# Antibody mutations against a Xenorhabdus phosphopantetheine-binding protein

The site on this Xenorhabdus phosphopantetheine-binding protein mixes glutamates with nonpolar side chains across several helices and loops. An antibody Fv must cover the oily patches without burying acids that lack partners. A prediction model generates all structures and binding outcomes here; none is measured.

Target: QETSFARESYVAPEGEVEEQMAALWSALLGIGQVGRHDDFFALGGHSLRAIRLINLVQQHFAVHIELSRLFRHSTLTDFSRQVLLAVLTNEFNSDELNELVSTRGENYE

Starting Fv: VH: EVQLVQSGAELKKPGESLKISCKASGYKFTNYAMVWVRQMPGEGLEWMGSIYLLISDIRYSLSFEGRVTFSVDKSTTTAYLQWSSLKVSDSAIYYCARRPGRRHSRDALDPWGQGTLVTVSS VL: DIVMTQSPSSLSASVGDRVTITCRASQSIGSYLNWYQQKPGKAPKVLIYAASNLQSGIPSRFSGSGSGSHFTLTISSLQPEDFATYYCQESKSRFTITFGQGTKVEIK

Predicted complex (target, then binder):
């Protein structure tokens, strides 16, 4: 039951998408606490779990996400950003996205 | 059951502050937008603004910008509408409603809260 | 801003009548149009989404049609419980919401 994952320090999830994503990873991987810099594959995620995560994420956020996004962006924060981008590009057109960036001037994650 | 339950009727005087609530249940609160709608006596529906919870983005209609403030408490899944200084012209019924995104299969406002009657009179 | 105009503003009808309400948008909104029913003292409820899709639980006598800038809501045989005010609402913009001014359907 003991994992040999390399975890240097815990930094809490930041923002709504990261918080929800941490809960999904925690449930899938059986780990009580997932930090924003934790890597899915370092936490014991393998290819089957990666496929399951993609299915859970697509259902939970109502978006389409390519499995390759997880392999290329495998930390909690990086993958959460990919999911947020999918939500935003599905929801808003380019003019509306530009307006979100210009009026807020901040990170939406 | 998906539902929105609003706070009770309010009788206020001009110049007073007010905060009314909309408690959501039965769905993932932060995955949907919340909308506030005013209905003046005998009038139609008027959009006041929206809260896009997943990205913490608030949009006010021009008629209401600077006149009201929206807020949420994610831990109690409650949205709030507040005035710092009520006017007699704020007398109306106020509804909250859930707005699904395009990524959801339906984008109509559903459900609606039951409405909160606000009466402002001197 | 998109302006939504309903016609007529009010009408009187009898049980069994066919009722048609129109909604026009100031610019094309594709099929991004919803219809709501509101009875006195009650919150609005969804009848039709995406111009022509009947919401679950709504009787089949209600139908919607149209695309672009011209839309209709039809009640094929008016029932006593259908006397209410009806609103169209554009859903093309994700930042704003615009309702039509409403159509009151009254008992003749």
């Amino acid at each position: 039951q003991e994992t040999s994952f390399a975890r240097e320090s815990y930094v809490a999830p930041e923002g709504e998408v990261e918080e929800q994503m941490a809960a999904l990873w925690s449930a899938l991987l059986g780990i009580g606490q997932v930090g924003r810099h934790d890597d899915f594959f370092a936490l014991g995620g393998h290819s089957l779990r990666a496929i399951r995560l993609i299915n859970l994420v697509q259902q939970h956020f109502a978006v389409h996400i390519e499995l390759s996004r997880l392999f290329r962006h495998s930390t909690l924060t990086d993958f959460s950003r990919q999911v947020l981008l999918a939500v935003l590009t599905n929801e808003f057109n380019s003019d509306e996205l530009n307006e979100l960036v210009s009026t807020r001037g901040e990170n939406y994650e | 059951e998906v539902q929105l339950v609003q706070s009770g009727a309010e009788l206020k005087k001009p110049g007073e502050s007010l905060k009314i609530s909309c408690k959501a249940s039965g769905y993932k609160f932060t995955n949907y937008a919340m909308v506030w709608v005013r209905q003046m006596p005998g009038e139609g529906l008027e959009w006041m603004g929206s809260i896009y919870l997943l990205i913490s983005d608030i949009r006010y209609s021009l008629s209401f910008e600077g006149r009201v403030t929206f807020s949420v408490d994610k831990s109690t899944t409650t949205a709030y509408l507040q005035w710092s200084s009520l006017k007699v012209s704020d007398s109306a019924i106020y509804y909250c409603a859930r707005r699904p995104g395009r990524r959801h299969s339906r984008d109509a406002l559903d459900p609606w809260g039951q409405g909160t009657l606000v009466t402002v009179s001197s | 801003d998109i302006v939504m105009t309903q016609s007529p503003s009010s009408l009187s009808a009898s049980v069994g009548d066919r009722v048609t309400i129109t909604c026009r948008a100031s610019q094309s909104i594709g099929s991004y149009l919803n219809w709501y029913q509101q009875k006195p003292g009650k919150a609005p409820k969804v009848l039709i989404y995406a111009a022509s899709n009947l919401q679950s639980g709504i009787p089949s006598r209600f139908s919607g049609s149209g695309s672009g800038s011209h839309f209709t809501l039809t009640i094929s045989s008016l029932q006593p419980e259908d006397f209410a005010t009806y609103y169209c609402q554009e859903s093309k913009s994700r930042f704003t919401i615009t309702f039509g001014q409403g159509t009151k359907v009254e008992i003749k």

Numbering is sequential along each chain. Every step modifies, and is compared with, the current lead, initially the starting Fv.

## Step 1: heavy-chain N31->F + L54->I + G101->L + R103->K

Checked in silico, this combination looks like a downgrade and is dropped. Heavy-chain F31 trades hydrogen bonds to target Q20 and H60 for packing, while I54 exchanges target E16 and V87 for F61. Heavy-chain L101 lies against target E91, and K103 loses arginine's salt bridge to that acid. Lost polar pairing is a plausible cause.

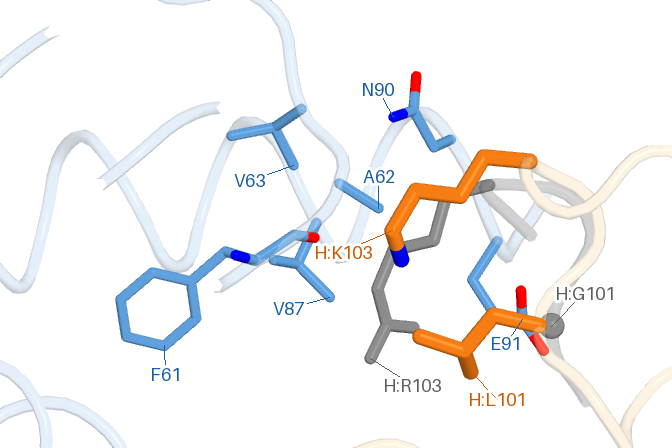
Heavy-chain R103->K and G101->L near target F61, A62 and E91, with old side chains gray, new ones orange and target residues blue. Throughout, dashed lines are the polar contacts of just the one model drawn; some don't hold up in repeat predictions, and the text doesn't count them.

## Step 2: heavy-chain T30->S + light-chain F95->Q

Following these mutations, predicted binding is about unchanged, so the current lead stays. Heavy-chain S30 keeps its hydrogen bond to target E16 but not Q20. Light-chain Q95 leaves target E99 and L100 but bonds to the E96 backbone, perhaps compensating.

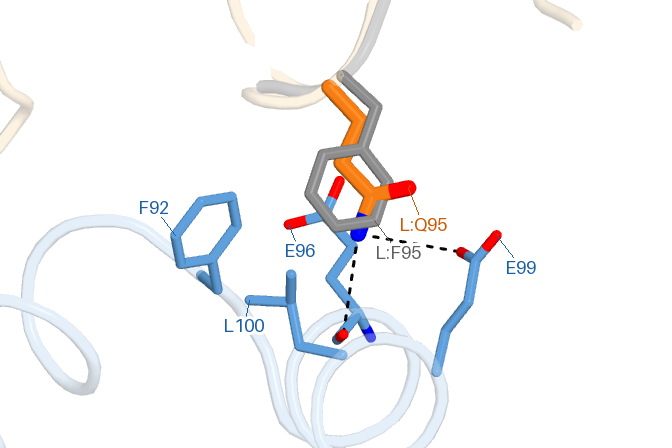
Light-chain F95->Q with target F92, E96, E99 and L100.

## Step 3: heavy-chain T30->H + R103->I

Scoring this pair suggests poorer binding, and it is discarded. Heavy-chain H30 turns from target E16 and Q20 toward H60. Heavy-chain I103 packs against target N90 and E91, but its hydrocarbon side chain can neither pair with the acid nor bond to the F61 backbone.

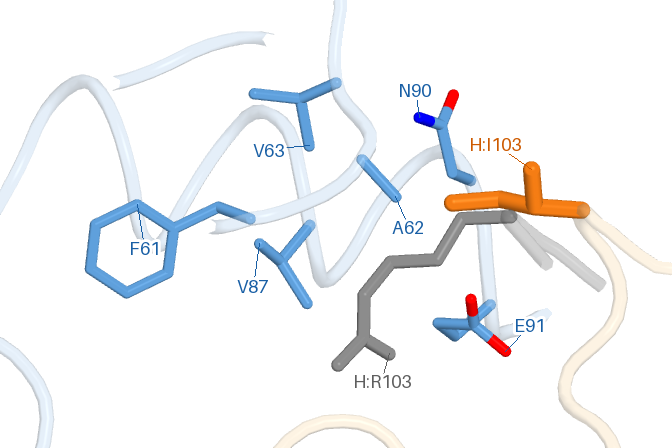
Heavy-chain R103->I with target F61, N90 and E91.

## Step 4: heavy-chain K28->I + light-chain S93->R

These mutations are predicted to improve binding, and both enter the current lead. In CDR-H1, heavy-chain I28 rests against target H60 as lysine did. In CDR-L3, light-chain R93 only grazes target E96, like serine. Positive charge near that acid may help, but the contacts do not explain the gain.

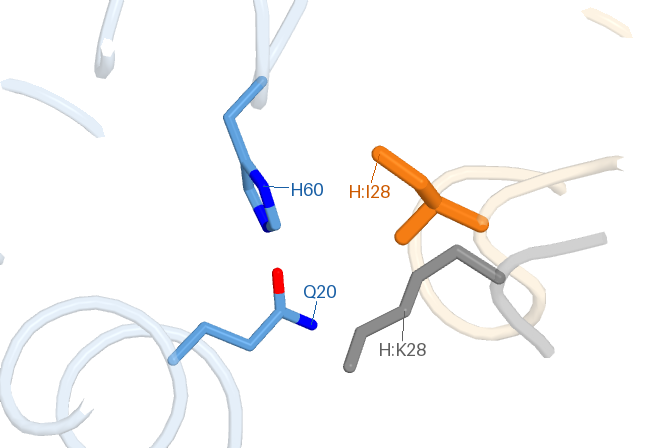
Heavy-chain K28->I with target Q20 and H60.

## Step 5: heavy-chain N31->W + G101->S

Checked in silico, this pair looks like a major downgrade and is dropped. Heavy-chain W31 replaces a hydrogen bond to the target H60 backbone with packing on H60 and F61. Heavy-chain S101 bonds to target E91, but neighboring R102 loses a bond to that residue's backbone. As in step 1, an aromatic ring may be a poor substitute for asparagine's amide.

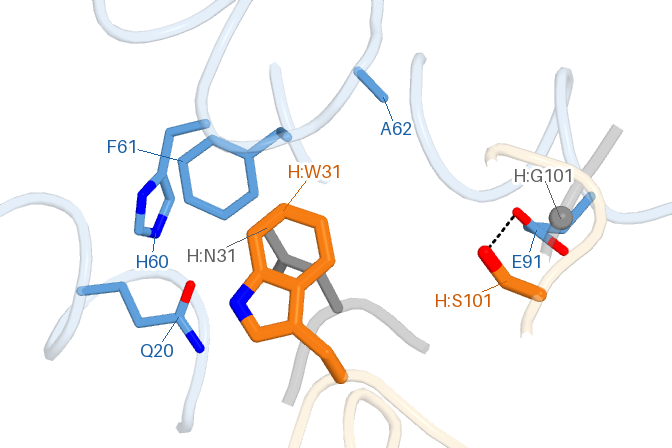
Heavy-chain N31->W and G101->S with target Q20, H60, F61 and E91.

## Step 6: heavy-chain G101->R + light-chain R94->L

Following these mutations, the modelled complex shows severely impaired binding, and neither is kept. Heavy-chain R101 gains a salt bridge to target E91 and bonds to the F61 and A62 backbone, while heavy-chain R103 loses its F61 bond. Light-chain L94 forfeits its own E91 bridge. The new arginine apparently cannot compensate.

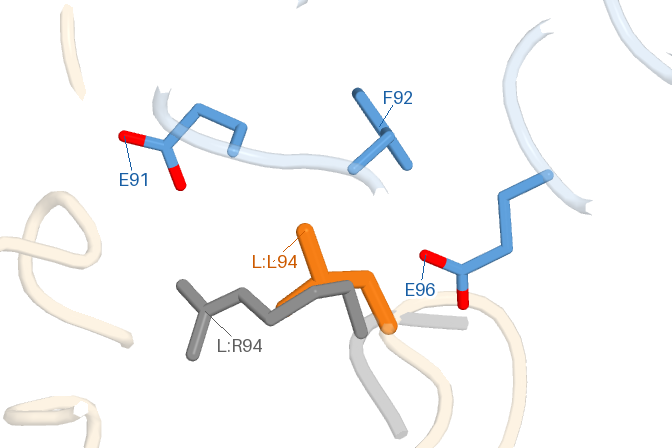
Light-chain R94->L with target E91, F92 and E96.

## Step 7: heavy-chain R59->H + light-chain R93->N

Scoring this variant suggests poorer binding, so the current lead stands. Heavy-chain H59, shorter and mostly neutral, loses the salt bridge to target E99. Light-chain N93 remains marginal to target E96. Both mutations remove positive charge beside an acidic helix, a likely cost.

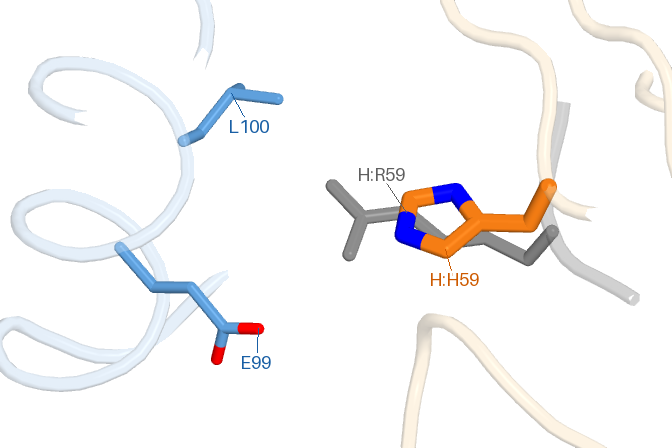
Heavy-chain R59->H with target E99 and L100.

## Step 8: heavy-chain I55->R + R103->K

This pair is predicted to weaken binding greatly and is rejected. The variant cannot be placed reliably, so its contacts are unknown. Heavy-chain I55 packs against target L88 and L100 in the current lead, surroundings that probably disfavor a charge, and lysine may not reproduce the hydrogen bonding of heavy-chain R103.

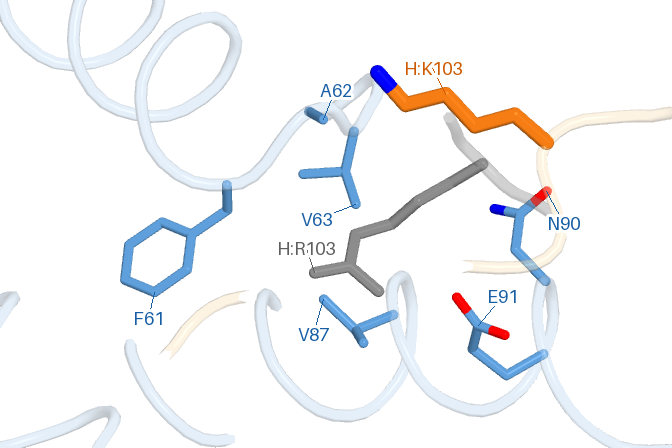
Heavy-chain R103->K, overlaid on the earlier design's pose, with target F61, N90 and E91.

## Step 9: heavy-chain I28->P + R102->G

Checked in silico, this variant looks like a downgrade and is set aside. Heavy-chain P28 retains little contact with target H60. Heavy-chain G102 keeps its backbone bond to target E91 but loses arginine's bond to the E91 backbone. Heavy-chain R103 also releases target F61, A62 and V87, possibly because glycine loosens CDR-H3.

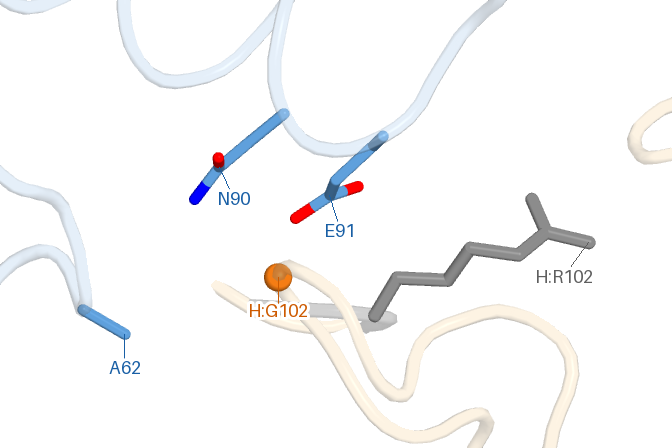
Heavy-chain R102->G with target A62, N90 and E91.

## Step 10: heavy-chain L53->P + light-chain F95->L

Following these mutations, predicted binding improves, and both are carried forward. Heavy-chain P53, like leucine, only brushes target E16. Light-chain L95 preserves packing against target F92, E96, E99 and L100 and adds a backbone hydrogen bond to E96, which light-chain R93 now salt-bridges. Leucine may let CDR-L3 settle closer, although proline could also contribute.

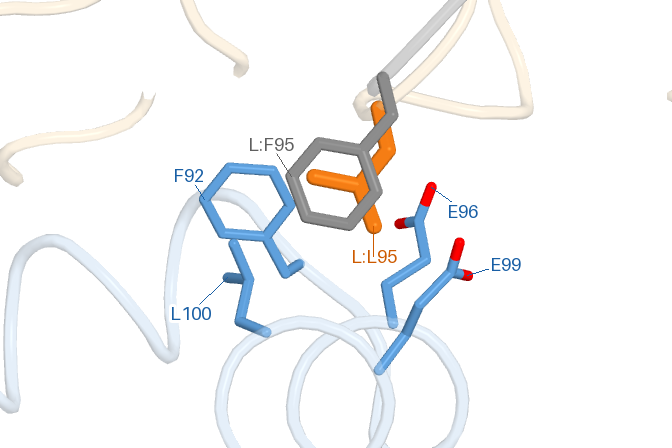
Light-chain F95->L with target F92, E96, E99 and L100.

## Step 11: heavy-chain N31->P + L54->K + light-chain R94->K + L95->F

Scoring this set suggests far poorer binding, and it is discarded. No dependable pose emerges. Heavy-chain P31 removes the amide that bonds to target Q20, and heavy-chain K54 introduces charge where leucine meets target V17, F61 and V87. Light-chain K94 alters a partner of target E91, while light-chain F95 restores the starting residue. Their individual effects are unresolved.

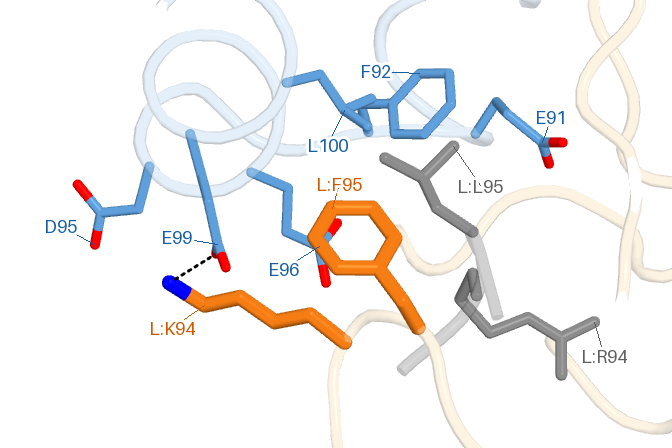
Light-chain L95->F and R94->K with target E91, F92, E96 and L100.

## Step 12: heavy-chain S56->Q + light-chain L95->Y

These mutations are expected to weaken binding and are not retained. Heavy-chain Q56, like serine, scarcely reaches target R104. Light-chain Y95 hydrogen-bonds to target E99 but abandons F92 and L100, and light-chain R93 loses its bridges to E96 and E99. The bulky phenol may disturb its neighbor.

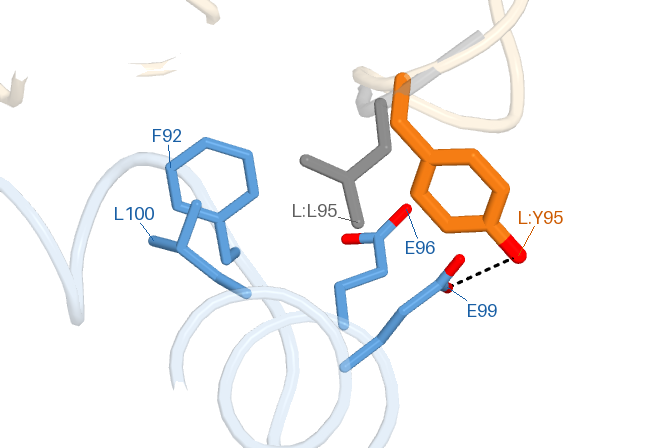
Light-chain L95->Y with target F92, E96, E99 and L100.

## Step 13: heavy-chain T30->A + G101->R + H104->A + R106->P

Checked in silico, this set looks like an upgrade and becomes the current lead. Heavy-chain R101, replacing a glycine with almost no contact, salt-bridges target E91 and bonds to the F61 backbone. Heavy-chain A30 keeps only packing against target E16, while A104 and P106 make no lasting contact. Unlike in step 6, light-chain R94 remains, suggesting that E91 favors both arginines together, though no mutation is isolated.

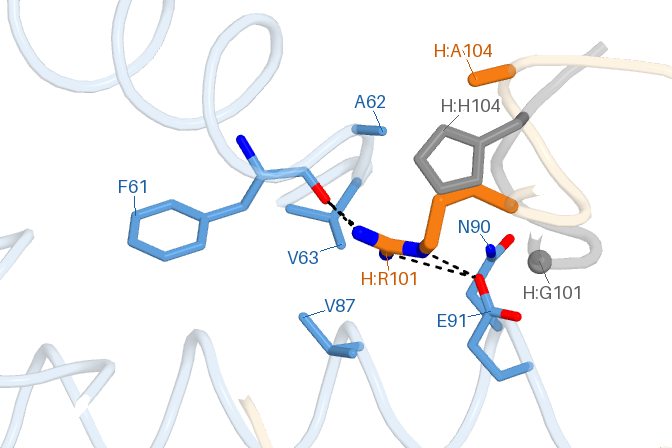
Heavy-chain G101->R and H104->A with target F61, A62 and E91.

## Step 14: heavy-chain R101->M + R103->W

Following this pair, modelled binding is impaired, so both arginines stay. Heavy-chain M101 trades the target E91 bridge and F61 bond for packing on A62. Heavy-chain R103, which now bonds to the target V63 backbone, gives way to a tryptophan resting on N90. Packing seems an inadequate replacement for these polar links.

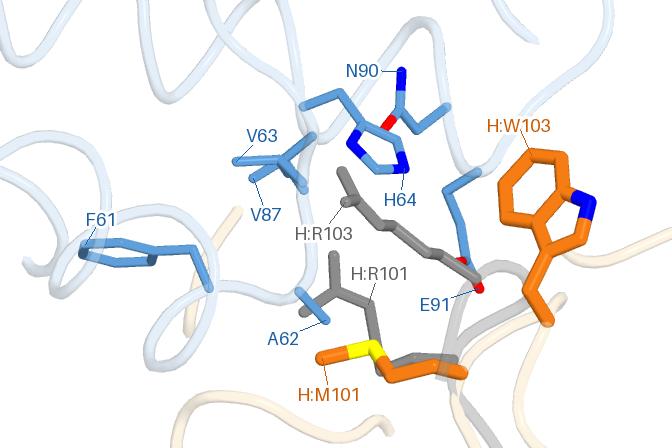
Heavy-chain R101->M and R103->W with target A62, V63, N90 and E91.

## Step 15: heavy-chain I55->L + R59->H + R103->L + light-chain L95->I

Scoring this combination suggests poorer binding, and it is dropped. Heavy-chain L55 loses target L84, and H59 again forfeits the E99 bridge. Heavy-chain L103 touches target V63 and H64 without hydrogen bonding, while light-chain I95 loses E99. The two lost polar links may matter more than the isomer swaps.

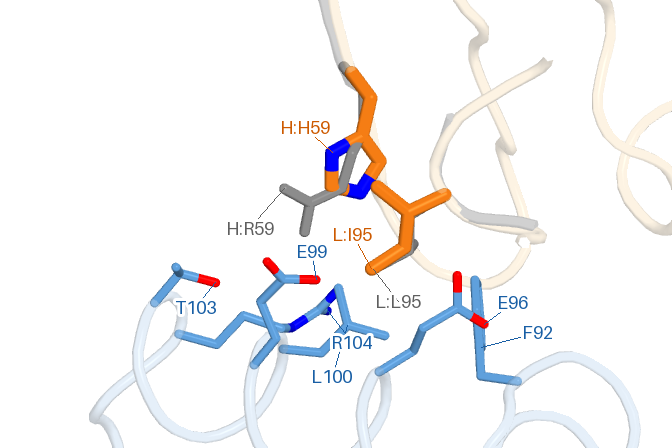
Light-chain L95->I and heavy-chain R59->H with target F92, E96, E99 and L100.

## What this target wants from a binder

The best design, from step 13, is predicted with a confident interface and far better binding than the start. It carries heavy-chain K28->I + T30->A + L53->P + G101->R + H104->A + R106->P and light-chain S93->R + F95->L.

Final Fv: VH: EVQLVQSGAELKKPGESLKISCKASGYIFANYAMVWVRQMPGEGLEWMGSIYPLISDIRYSLSFEGRVTFSVDKSTTTAYLQWSSLKVSDSAIYYCARRPRRRASPDALDPWGQGTLVTVSS VL: DIVMTQSPSSLSASVGDRVTITCRASQSIGSYLNWYQQKPGKAPKVLIYAASNLQSGIPSRFSGSGSGSHFTLTISSLQPEDFATYYCQESKRRLTITFGQGTKVEIK

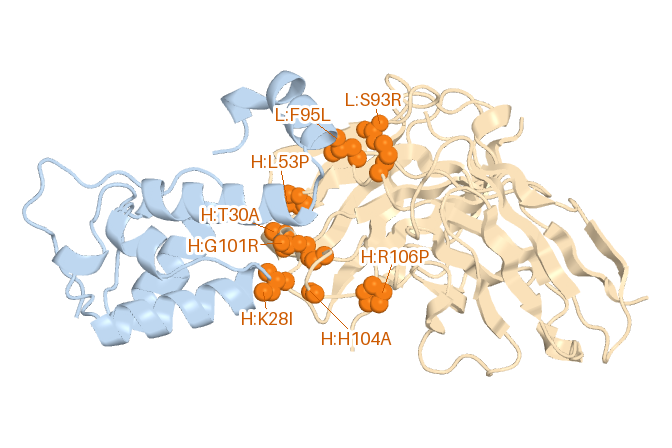
The final complex, with the target pale blue, the binder pale orange and side chains that differ from the start as orange spheres.

The predictions favor arginines facing the acids: heavy-chain R101 and light-chain R94 at target E91, light-chain R93 at E96 and E99, and heavy-chain R59 at E99. Heavy-chain N31 and R103 supply hydrogen bonds to target Q20 and the backbone around H60–V63.

Nonpolar patches favor aliphatic side chains: heavy-chain L54 at target V17, F61 and V87, heavy-chain I55 at L84, L88 and F92, and light-chain L95 at F92 and L100.

The predictions discourage replacing heavy-chain N31, R59 or R103 or light-chain R94, placing charge at heavy-chain 54 or 55, and using tyrosine at light-chain 95. Because mutations always come in groups, each preference is an inference.